Biochemist: The target is an HU family DNA-binding protein from Parabacteroides: MPLKYRIVLKKDMSKGAAQGAQLYYGQIRSMEKTSFKKLCKLVSGYCTAKAGEVELVIDGLIYVLCMLLESGNVIQMGEFGNFRMVAGSKGSKTLKDFDPMMFKKPRIVFTPGAMLRQLISEASYDRLDPFSAATDRKSNNPLLP

The starting minibinder is: SLEERIDFYRNLLALYQQAERTILEMIRENRRAAREYRRERGPNPEADRKFAAKERLLKRWLSGIRGLIRRIKRRLREAIRELNQ

Predicted starting complex, target first:
């Protein structure tokens, strides 16, 4: 299923643009949010595990990821990608004056793996018909009939 | 098979019990780190808040993993009873 977008008119933010100039931009539109329970049901269709068993495994995976990231580990999930926690810090004038409280808020960085990079490189686009969203009776999920 | 499902639940239980032990250790380490910080740097309200917030987070993780352990134990018991019928 292609990415859905609409066209919007916005201020021209380029260097040298005339005051009040505008350009047409594409804006990606999210069609639907897949719930955690729905995701588990979809995954259960690809294995012998029931949806509730998939849920147990994924719930546990989340805790394991949190514990490993908290310990400074890089999480390698194969073709999915990797996760790491990073943080910058304020500077101190001397080594003795450095205090871990000087660390800024950490963030989790995800780096897509090969399968996800291929997805990105082969993205396709479909313009939303303003009237079609009201008549769509099926999920915008390609894994469901 | 029912036997394969029992093995699945047993393996998953062992992993989550290991996670529970790890979280308990992380709580102890965080408390030790808080005491060490106060000893080395003196009282610091911002540091106290960060250590307290981390303890609350770790306790939420502990509660969550214990819930998963209870669910797995129930399903394992049910499967074993079914096998013995």
């Amino acid at each position: 299923m292609p990415l859905k977008y609409r066209i919007v008119l916005k201020k021209d933010m380029s260097k040298g643009a005339a005051q009040g100039a505008q350009l047409y931009y594409g804006q990606i539109r999210s069609m639907e949010k897949t719930s955690f329970k729905k995701l588990c049901k979809l995954v259960s269709g690809y294995c012998t595990a029931k949806a509730g068993e998939v849920e147990l495994v994924i719930d546990g995976l989340i805790y394991v990821l949190c514990m490993l990231l908290e310990s400074g580990n890089v999480i390698q999930m194969g073709e999915f990608g990797n996760f790491r926690m990073v943080a910058g810090s304020k500077g101190s004038k001397t080594l003795k004056d450095f205090d871990p409280m000087m660390f800024k808020k950490p963030r989790i960085v995800f780096t897509p793996g090969a399968m996800l990079r291929q997805l990105i490189s082969e993205a396709s686009y479909d313009r939303l018909d303003p009237f079609s969203a009201a008549t769509d009776r099926k999920s915008n999920n390609p894994l469901l009939p | 098979s029912l036997e394969e499902r029992i093995d699945f639940y047993r393996n998953l239980l062992a992993l989550y019990q290991q996670a529970e032990r790890t979280i308990l250790e992380m709580i102890r380490e965080n408390r030790r780190a808080a005491r060490e910080y106060r000893r080395e740097r003196g009282p610091n309200p911002e540091a106290d808040r960060k250590f307290a917030a981390k303890e609350r987070l770790l306790k939420r993780w502990l509660s969550g993993i214990r819930g998963l352990i209870r669910r797995i134990k129930r399903r394992l018991r049910e499967a074993i009873r079914e096998l013995n019928q």

Structural biologist: Every structure and outcome here is a model's prediction, and none has been measured.

Biochemist: What happens when the binder takes Y to D at position 37, E to D at 46, K to R at 54 and R to K at 71?

Structural biologist: A large predicted loss, with no reliable binding geometry. In the parent, the starting design, Y37 hydrogen-bonds to target D99, E46 meets target M101, and K54 and R71 form salt bridges with target E70 and D59. An aspartate facing D99 could be repelled, though any of the changes may contribute.

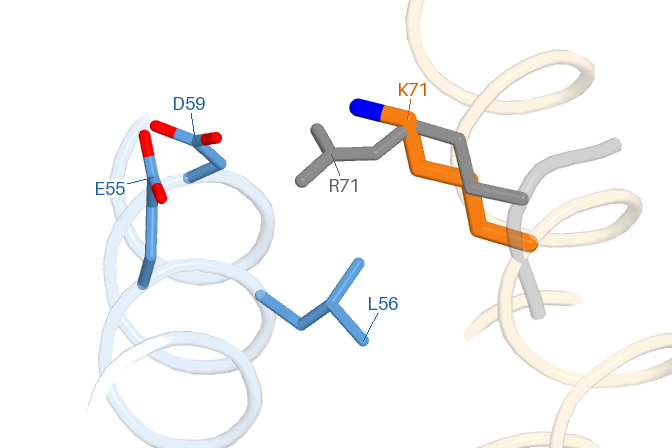
R to K at position 71 near target E55, L56 and D59, with the old side chain gray, the new one orange and target residues blue. Here and below, any dashes link polar atoms that lie close in one sampled model; the text counts only contacts that most of the models share.

Biochemist: What about A to I at position 19 with L to F at 58?

Structural biologist: The modelled interaction gets stronger, and this mutant becomes the parent. On the first helix, A19 touches only target M67, while I19 also reaches V64. On the second, F58 rests against target E70, where leucine has no lasting contact. Both plausibly bury more surface, but their effects can't be separated.

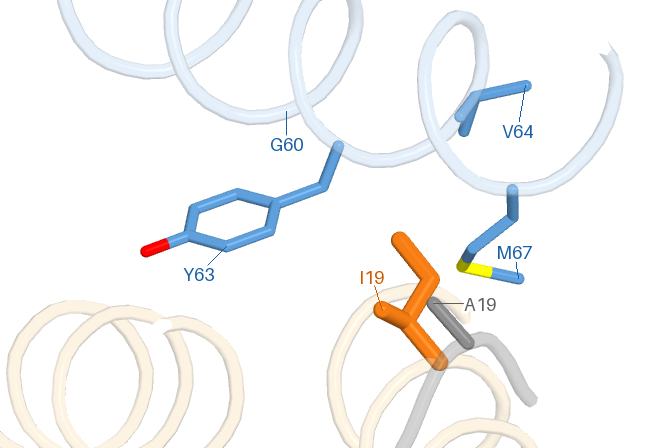
A to I at position 19, with target G60, Y63, V64 and M67.

Biochemist: And R to H at position 5, A to L at 47 and G to L at 64?

Structural biologist: It ranks far lower and cannot be placed with confidence. The parent's A47 sits against target M101 and its G64 grazes target Y63, so leucines may crowd those spots. Its R5 lies near the similarly charged target K50.

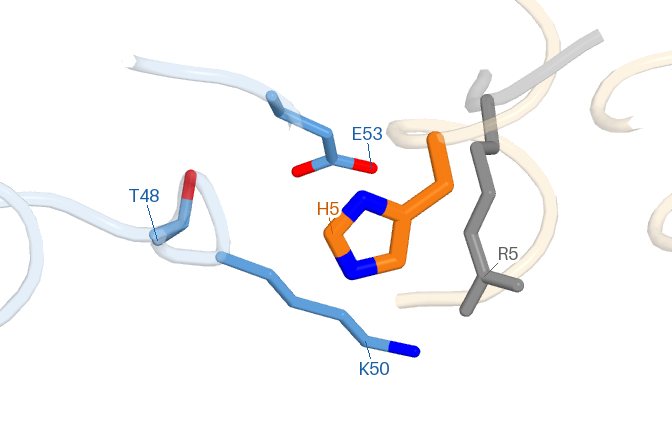
R to H at position 5, with target T48, K50 and E53.

Biochemist: Suppose we take Y to L at position 9, R to F at 41, K to S at 50 and K to D at 54.

Structural biologist: The predicted loss is large, and the docking is uncertain. The changes remove Y9's hydrogen bond to target E53, R41's bonds to target F98 and D99, and the lysine lying against target M101. D54 also replaces the salt-bridge partner of target E70 with a potentially repelling charge.

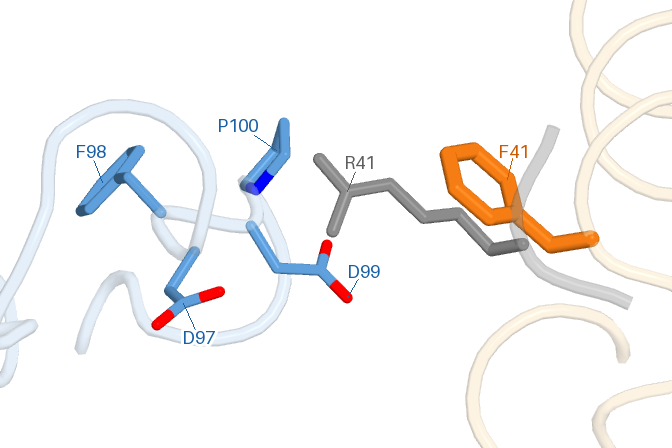
R to F at position 41, overlaid on the parent's pose, with target D97, F98, D99 and P100.

Biochemist: How about R to L at position 5, F to V at 8, Y to N at 16 and I to E at 19?

Structural biologist: Modelled binding is much weaker, with no dependable arrangement. The parent's F8 covers target E53 and V57, and Y16 hydrogen-bonds to the target backbone at L56 and G60. Shorter residues may not reach, and E19 would bring charge to the target's nonpolar V64 and M67.

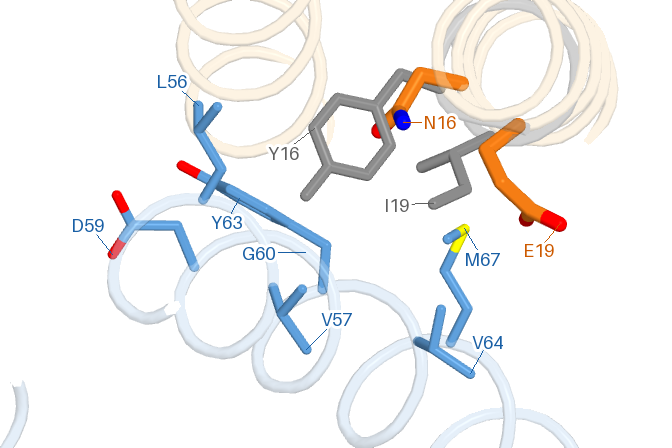
I to E at position 19 and Y to N at 16, with target L56, V57, D59, G60, Y63, V64 and M67.

Biochemist: What of R to Y at position 5, F to A at 8, I to L at 19 and K to Y at 54?

Structural biologist: That ranks lower. L19 keeps target V64 and M67, and Y5 meets target E53. However, A8 loses target E53 and V57, Y54 only brushes target E70 where lysine forms a salt bridge, and Y9's hydrogen bond disappears. Those losses probably outweigh the new contacts.

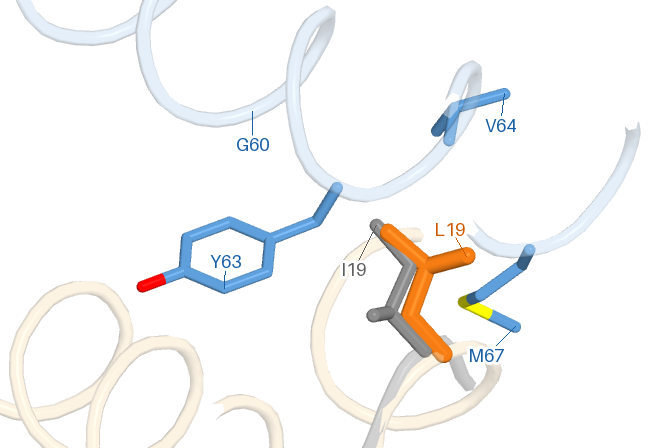
I to L at position 19, with target G60, Y63, V64 and M67.

Biochemist: Next is L to V at position 12, M to F at 26 and R to F at 41.

Structural biologist: A predicted gain, and we have a new parent. F26 spans target M67 and E70, where methionine reaches only E70. F41 trades arginine's polar bonds for contact with D99 and P100 in a target loop. V12 loses target L56, so the rings seem the likelier helpers. F41 also appears in an earlier mutant that ranks far lower, so the accompanying changes matter.

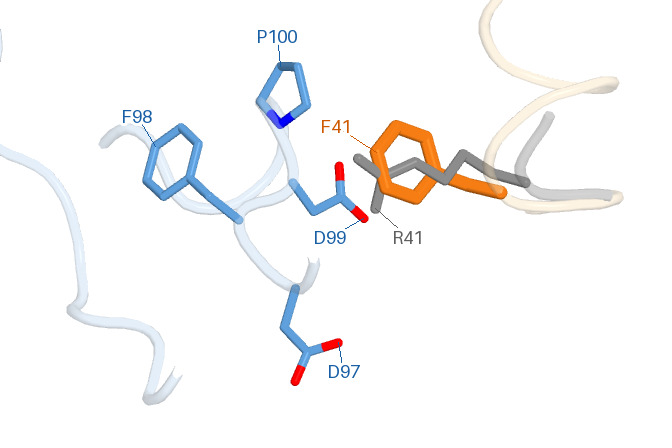
R to F at position 41, with target D97, F98, D99 and P100.

Biochemist: Then F to Y at position 26, A to R at 47, K to M at 54 and R to L at 71?

Structural biologist: It ranks far lower, despite new polar bonds. Y26 hydrogen-bonds to target S71 and the M67 backbone, and R47 pairs with target D99. But Y37 loses D99, M54 cannot keep the salt bridge to target E70, and L71 is as marginal as the arginine. New bonds may not repay the ones given up.

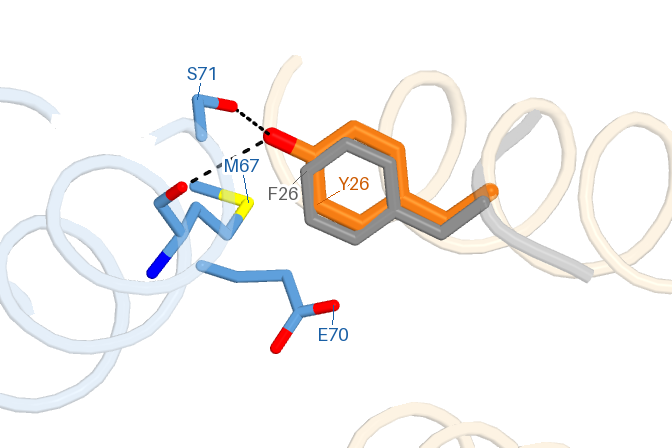
F to Y at position 26, with target M67, E70 and S71.

Biochemist: What comes of E to A at position 4, V to L at 12, I to V at 72 and E to A at 82?

Structural biologist: The modelled interaction strengthens, so these changes are carried forward. L12 regains target L56, and V72 settles against it where isoleucine only skims it. Binder R5 and Y9 also gain polar bonds to target E53. Positions 4 and 82 have no lasting contact before or after, so any effect there is presumably indirect.

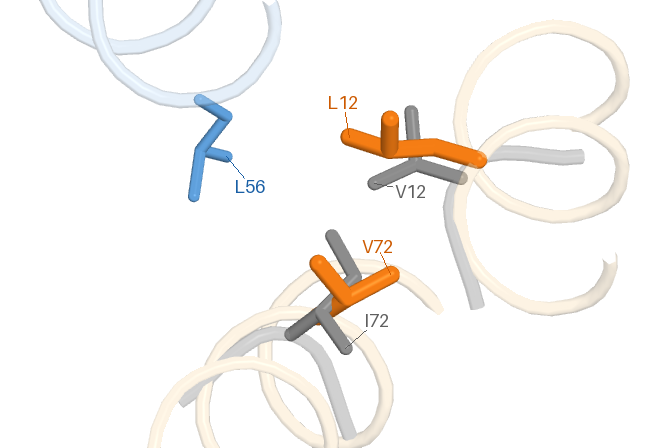
I to V at position 72 and V to L at 12, with target L56.

Biochemist: And F to Y at position 8 with L to F at 68?

Structural biologist: A large predicted loss. Y8 keeps target E53 and V57 and adds a hydrogen bond to the E53 backbone, while F68 meets target D59 and Y63 just as leucine does. The contacts don't explain the drop.

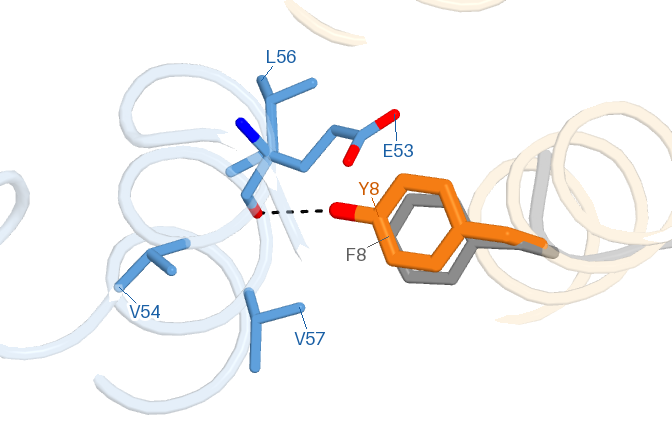
F to Y at position 8, with target E53, V54, L56 and V57.

Biochemist: Consider Y to F at position 16, F to M at 26, F to L at 58 and I to V at 69.

Structural biologist: The modelled interaction gets weaker. F16 lies against target L56 and G60 but lacks the hydroxyl that bonds to the L56 backbone. M26 loses target M67, L58 loses target E70, and position 69 stays out of contact. Any of those losses could matter.

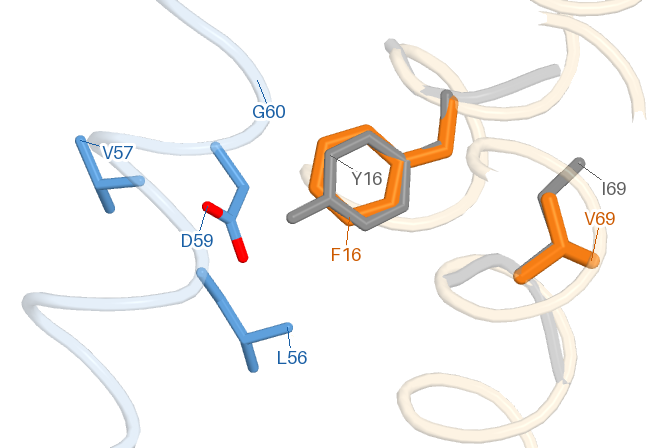
Y to F at position 16 and I to V at 69, with target L56, V57, D59 and G60.

Biochemist: What about Y to V at position 16, I to L at 19, Y to L at 37 and F to V at 58?

Structural biologist: This ranks far lower, and its placement is unresolved. It removes the tyrosines' hydrogen bonds to target L56 and D99, and the ring against target E70. L19 keeps nonpolar contacts in an earlier mutant, so the lost aromatics look the likelier cause.

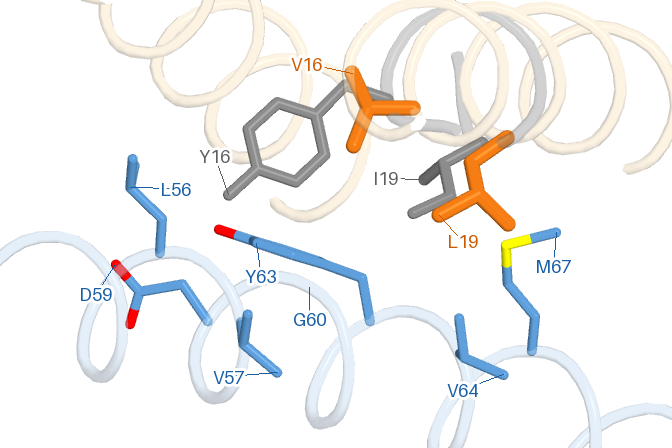
I to L at position 19 and Y to V at 16, with target L56, V57, D59, G60, Y63, V64 and M67.

Biochemist: And L to Q at position 15, F to L at 41, L to F at 68 and R to L at 75?

Structural biologist: Predicted binding weakens sharply. Where F41 covers target F98, D99 and P100, leucine hardly reaches D99. Q15 loses a faint touch on target V64, and L75 mostly lets go of target L56. F68 again keeps its partners, but both mutants carrying it fare badly, so the ring may fit poorly.

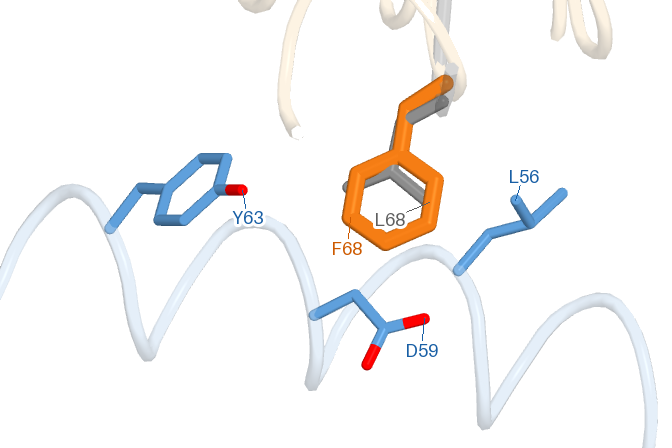
L to F at position 68, with target L56, D59 and Y63.

Biochemist: How does F to A at position 8 with I to V at 19 fare?

Structural biologist: A predicted loss. A8 again gives up target E53 and V57. The parent's I19 reaches target Y63, V64 and M67, but valine keeps only M67. Binder R71 gains a salt bridge to target D59, apparently too little to offset the lost coverage.

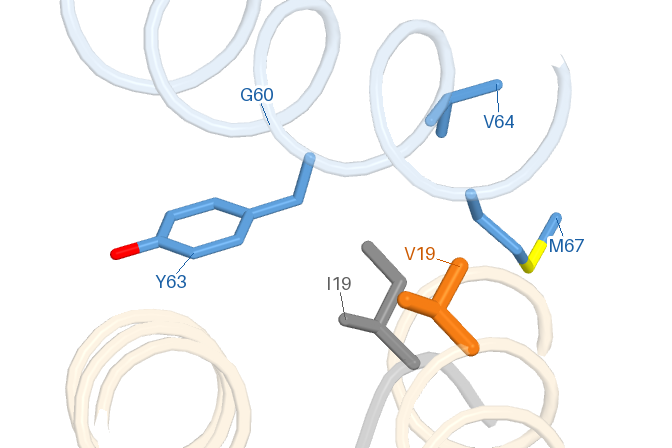
I to V at position 19, with target G60, Y63, V64 and M67.

Biochemist: What about R to V at position 5 and E to N at 46?

Structural biologist: It ranks about level, and the parent stays. V5 loses the salt bridge to target E53 but also removes a positive charge beside target K50, which may compensate. Y9 lets go of E53 too, and N46 only grazes target M101, so these contacts seem dispensable here.

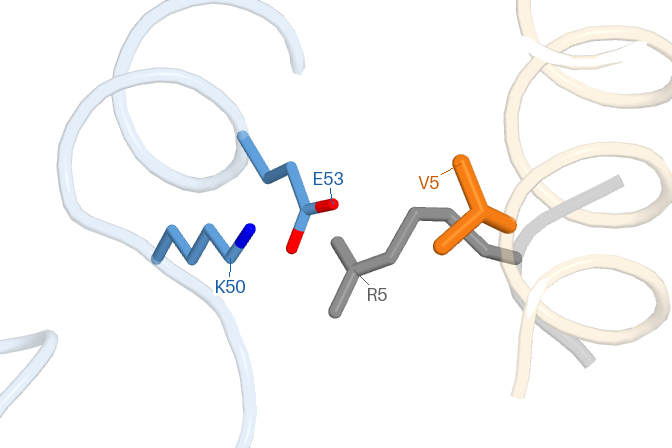
R to V at position 5, with target K50 and E53.

Biochemist: And F to M at position 26 with F to Y at 58?

Structural biologist: Modelled binding gets weaker. Y58 stays against target E70 and adds a hydrogen bond, but M26 keeps only target M67, and binder L68 loses target Y63. Methionine may cover this patch less well than a ring, though the hydroxyl could also carry a cost.

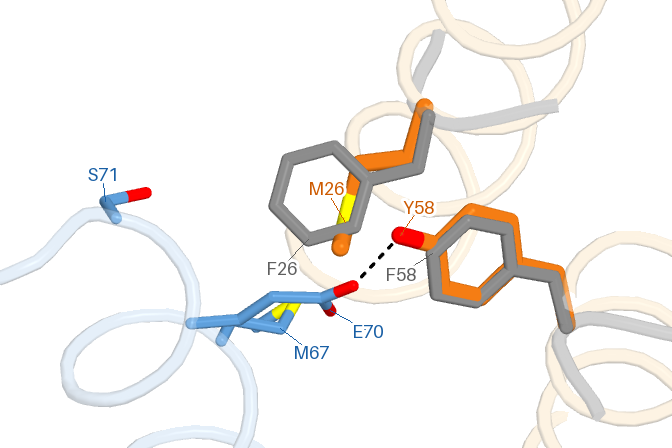
F to M at position 26 and F to Y at 58, with target M67, E70 and S71.

Biochemist: Take V to A at position 72 and R to Q at 75.

Structural biologist: The prediction is essentially unchanged, so we keep the parent. Both positions lose target L56, which suggests that this end of the second helix contributes little.

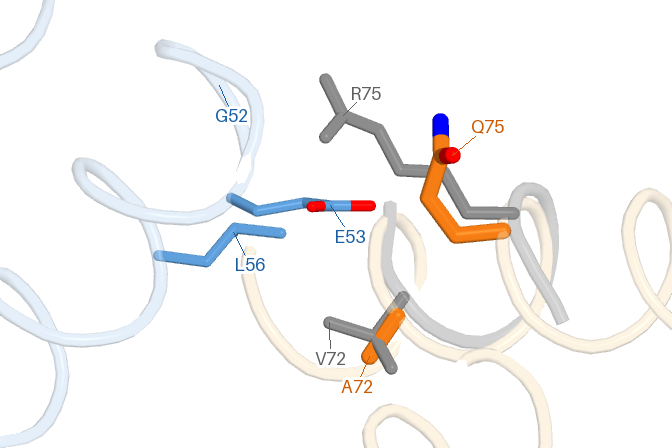
R to Q at position 75 and V to A at 72, with target G52, E53 and L56.

Biochemist: What of F to L at position 26, Y to L at 37 and F to Y at 41?

Structural biologist: It ranks far lower. L26 loses target E70 and scarcely meets M67. L37 and Y41 both leave the target's F98 to M101 stretch, and binder A47 loses M101 too. Releasing that region plausibly explains much of the drop.

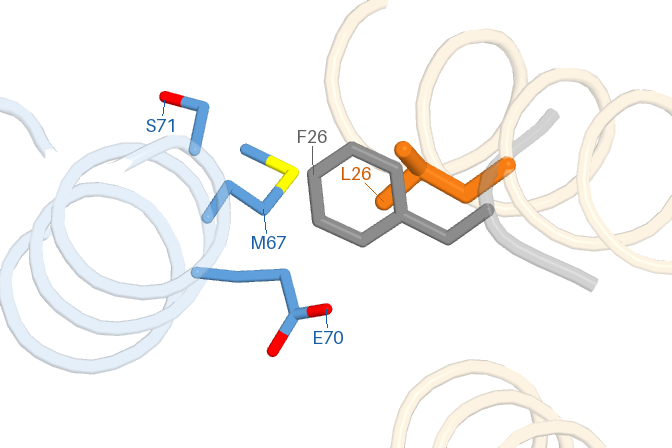
F to L at position 26, with target M67, E70 and S71.

Biochemist: And F to A at position 26, Y to R at 37, F to E at 41 and I to F at 65?

Structural biologist: A large predicted loss, with no trustworthy complex. The rings covering target M67, E70 and F98 to M101 are gone, and E41 could repel target D99. The parent's I65 sits against target Y63, where phenylalanine may be too bulky.

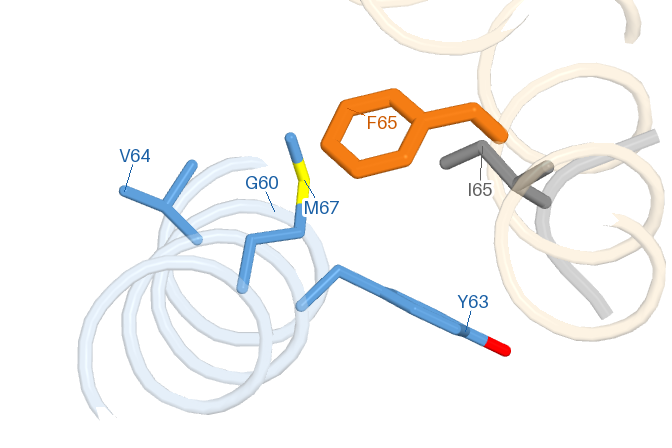
I to F at position 65, with target G60, Y63, V64 and M67.

Biochemist: Which design comes out best overall?

Structural biologist: The current parent, which ranks far above the start and has a confidently predicted interface. It carries A4, I19, F26, F41, F58, V72 and A82: SLEARIDFYRNLLALYQQIERTILEFIRENRRAAREYRREFGPNPEADRKFAAKERLFKRWLSGIRGLIRRVKRRLREAIRALNQ

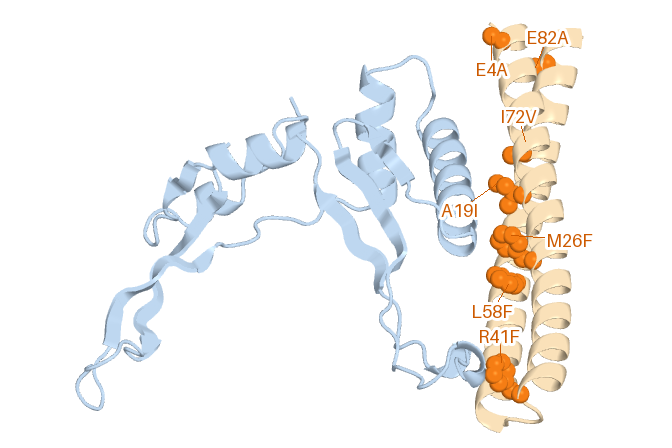
The final complex, with the target pale blue, the binder pale orange and side chains that differ from the start as orange spheres.

Biochemist: So what does this target want from a binder?

Structural biologist: The predictions favor broad nonpolar coverage of its helical face: binder F8 on V57, L12 on L56, I19 across Y63, V64 and M67, and F26 and F58 around E70, with W61, I65 and L68 against Y63. They also favor binder Y37 and F41 on the target's F98 to M101 stretch, Y16 bonding to its L56 backbone, and K54 pairing with its E70. Binder positions 5, 46, 72 and 75 look more tolerant.

They disfavor shrinking the aromatics or I19, placing acids near target E70, D99 or the nonpolar patch, and probably adding bulk at binder positions 47 and 68. Extra hydrogen bonds alone don't ensure a higher rank. Since the changes come in groups, each single-position preference remains an inference.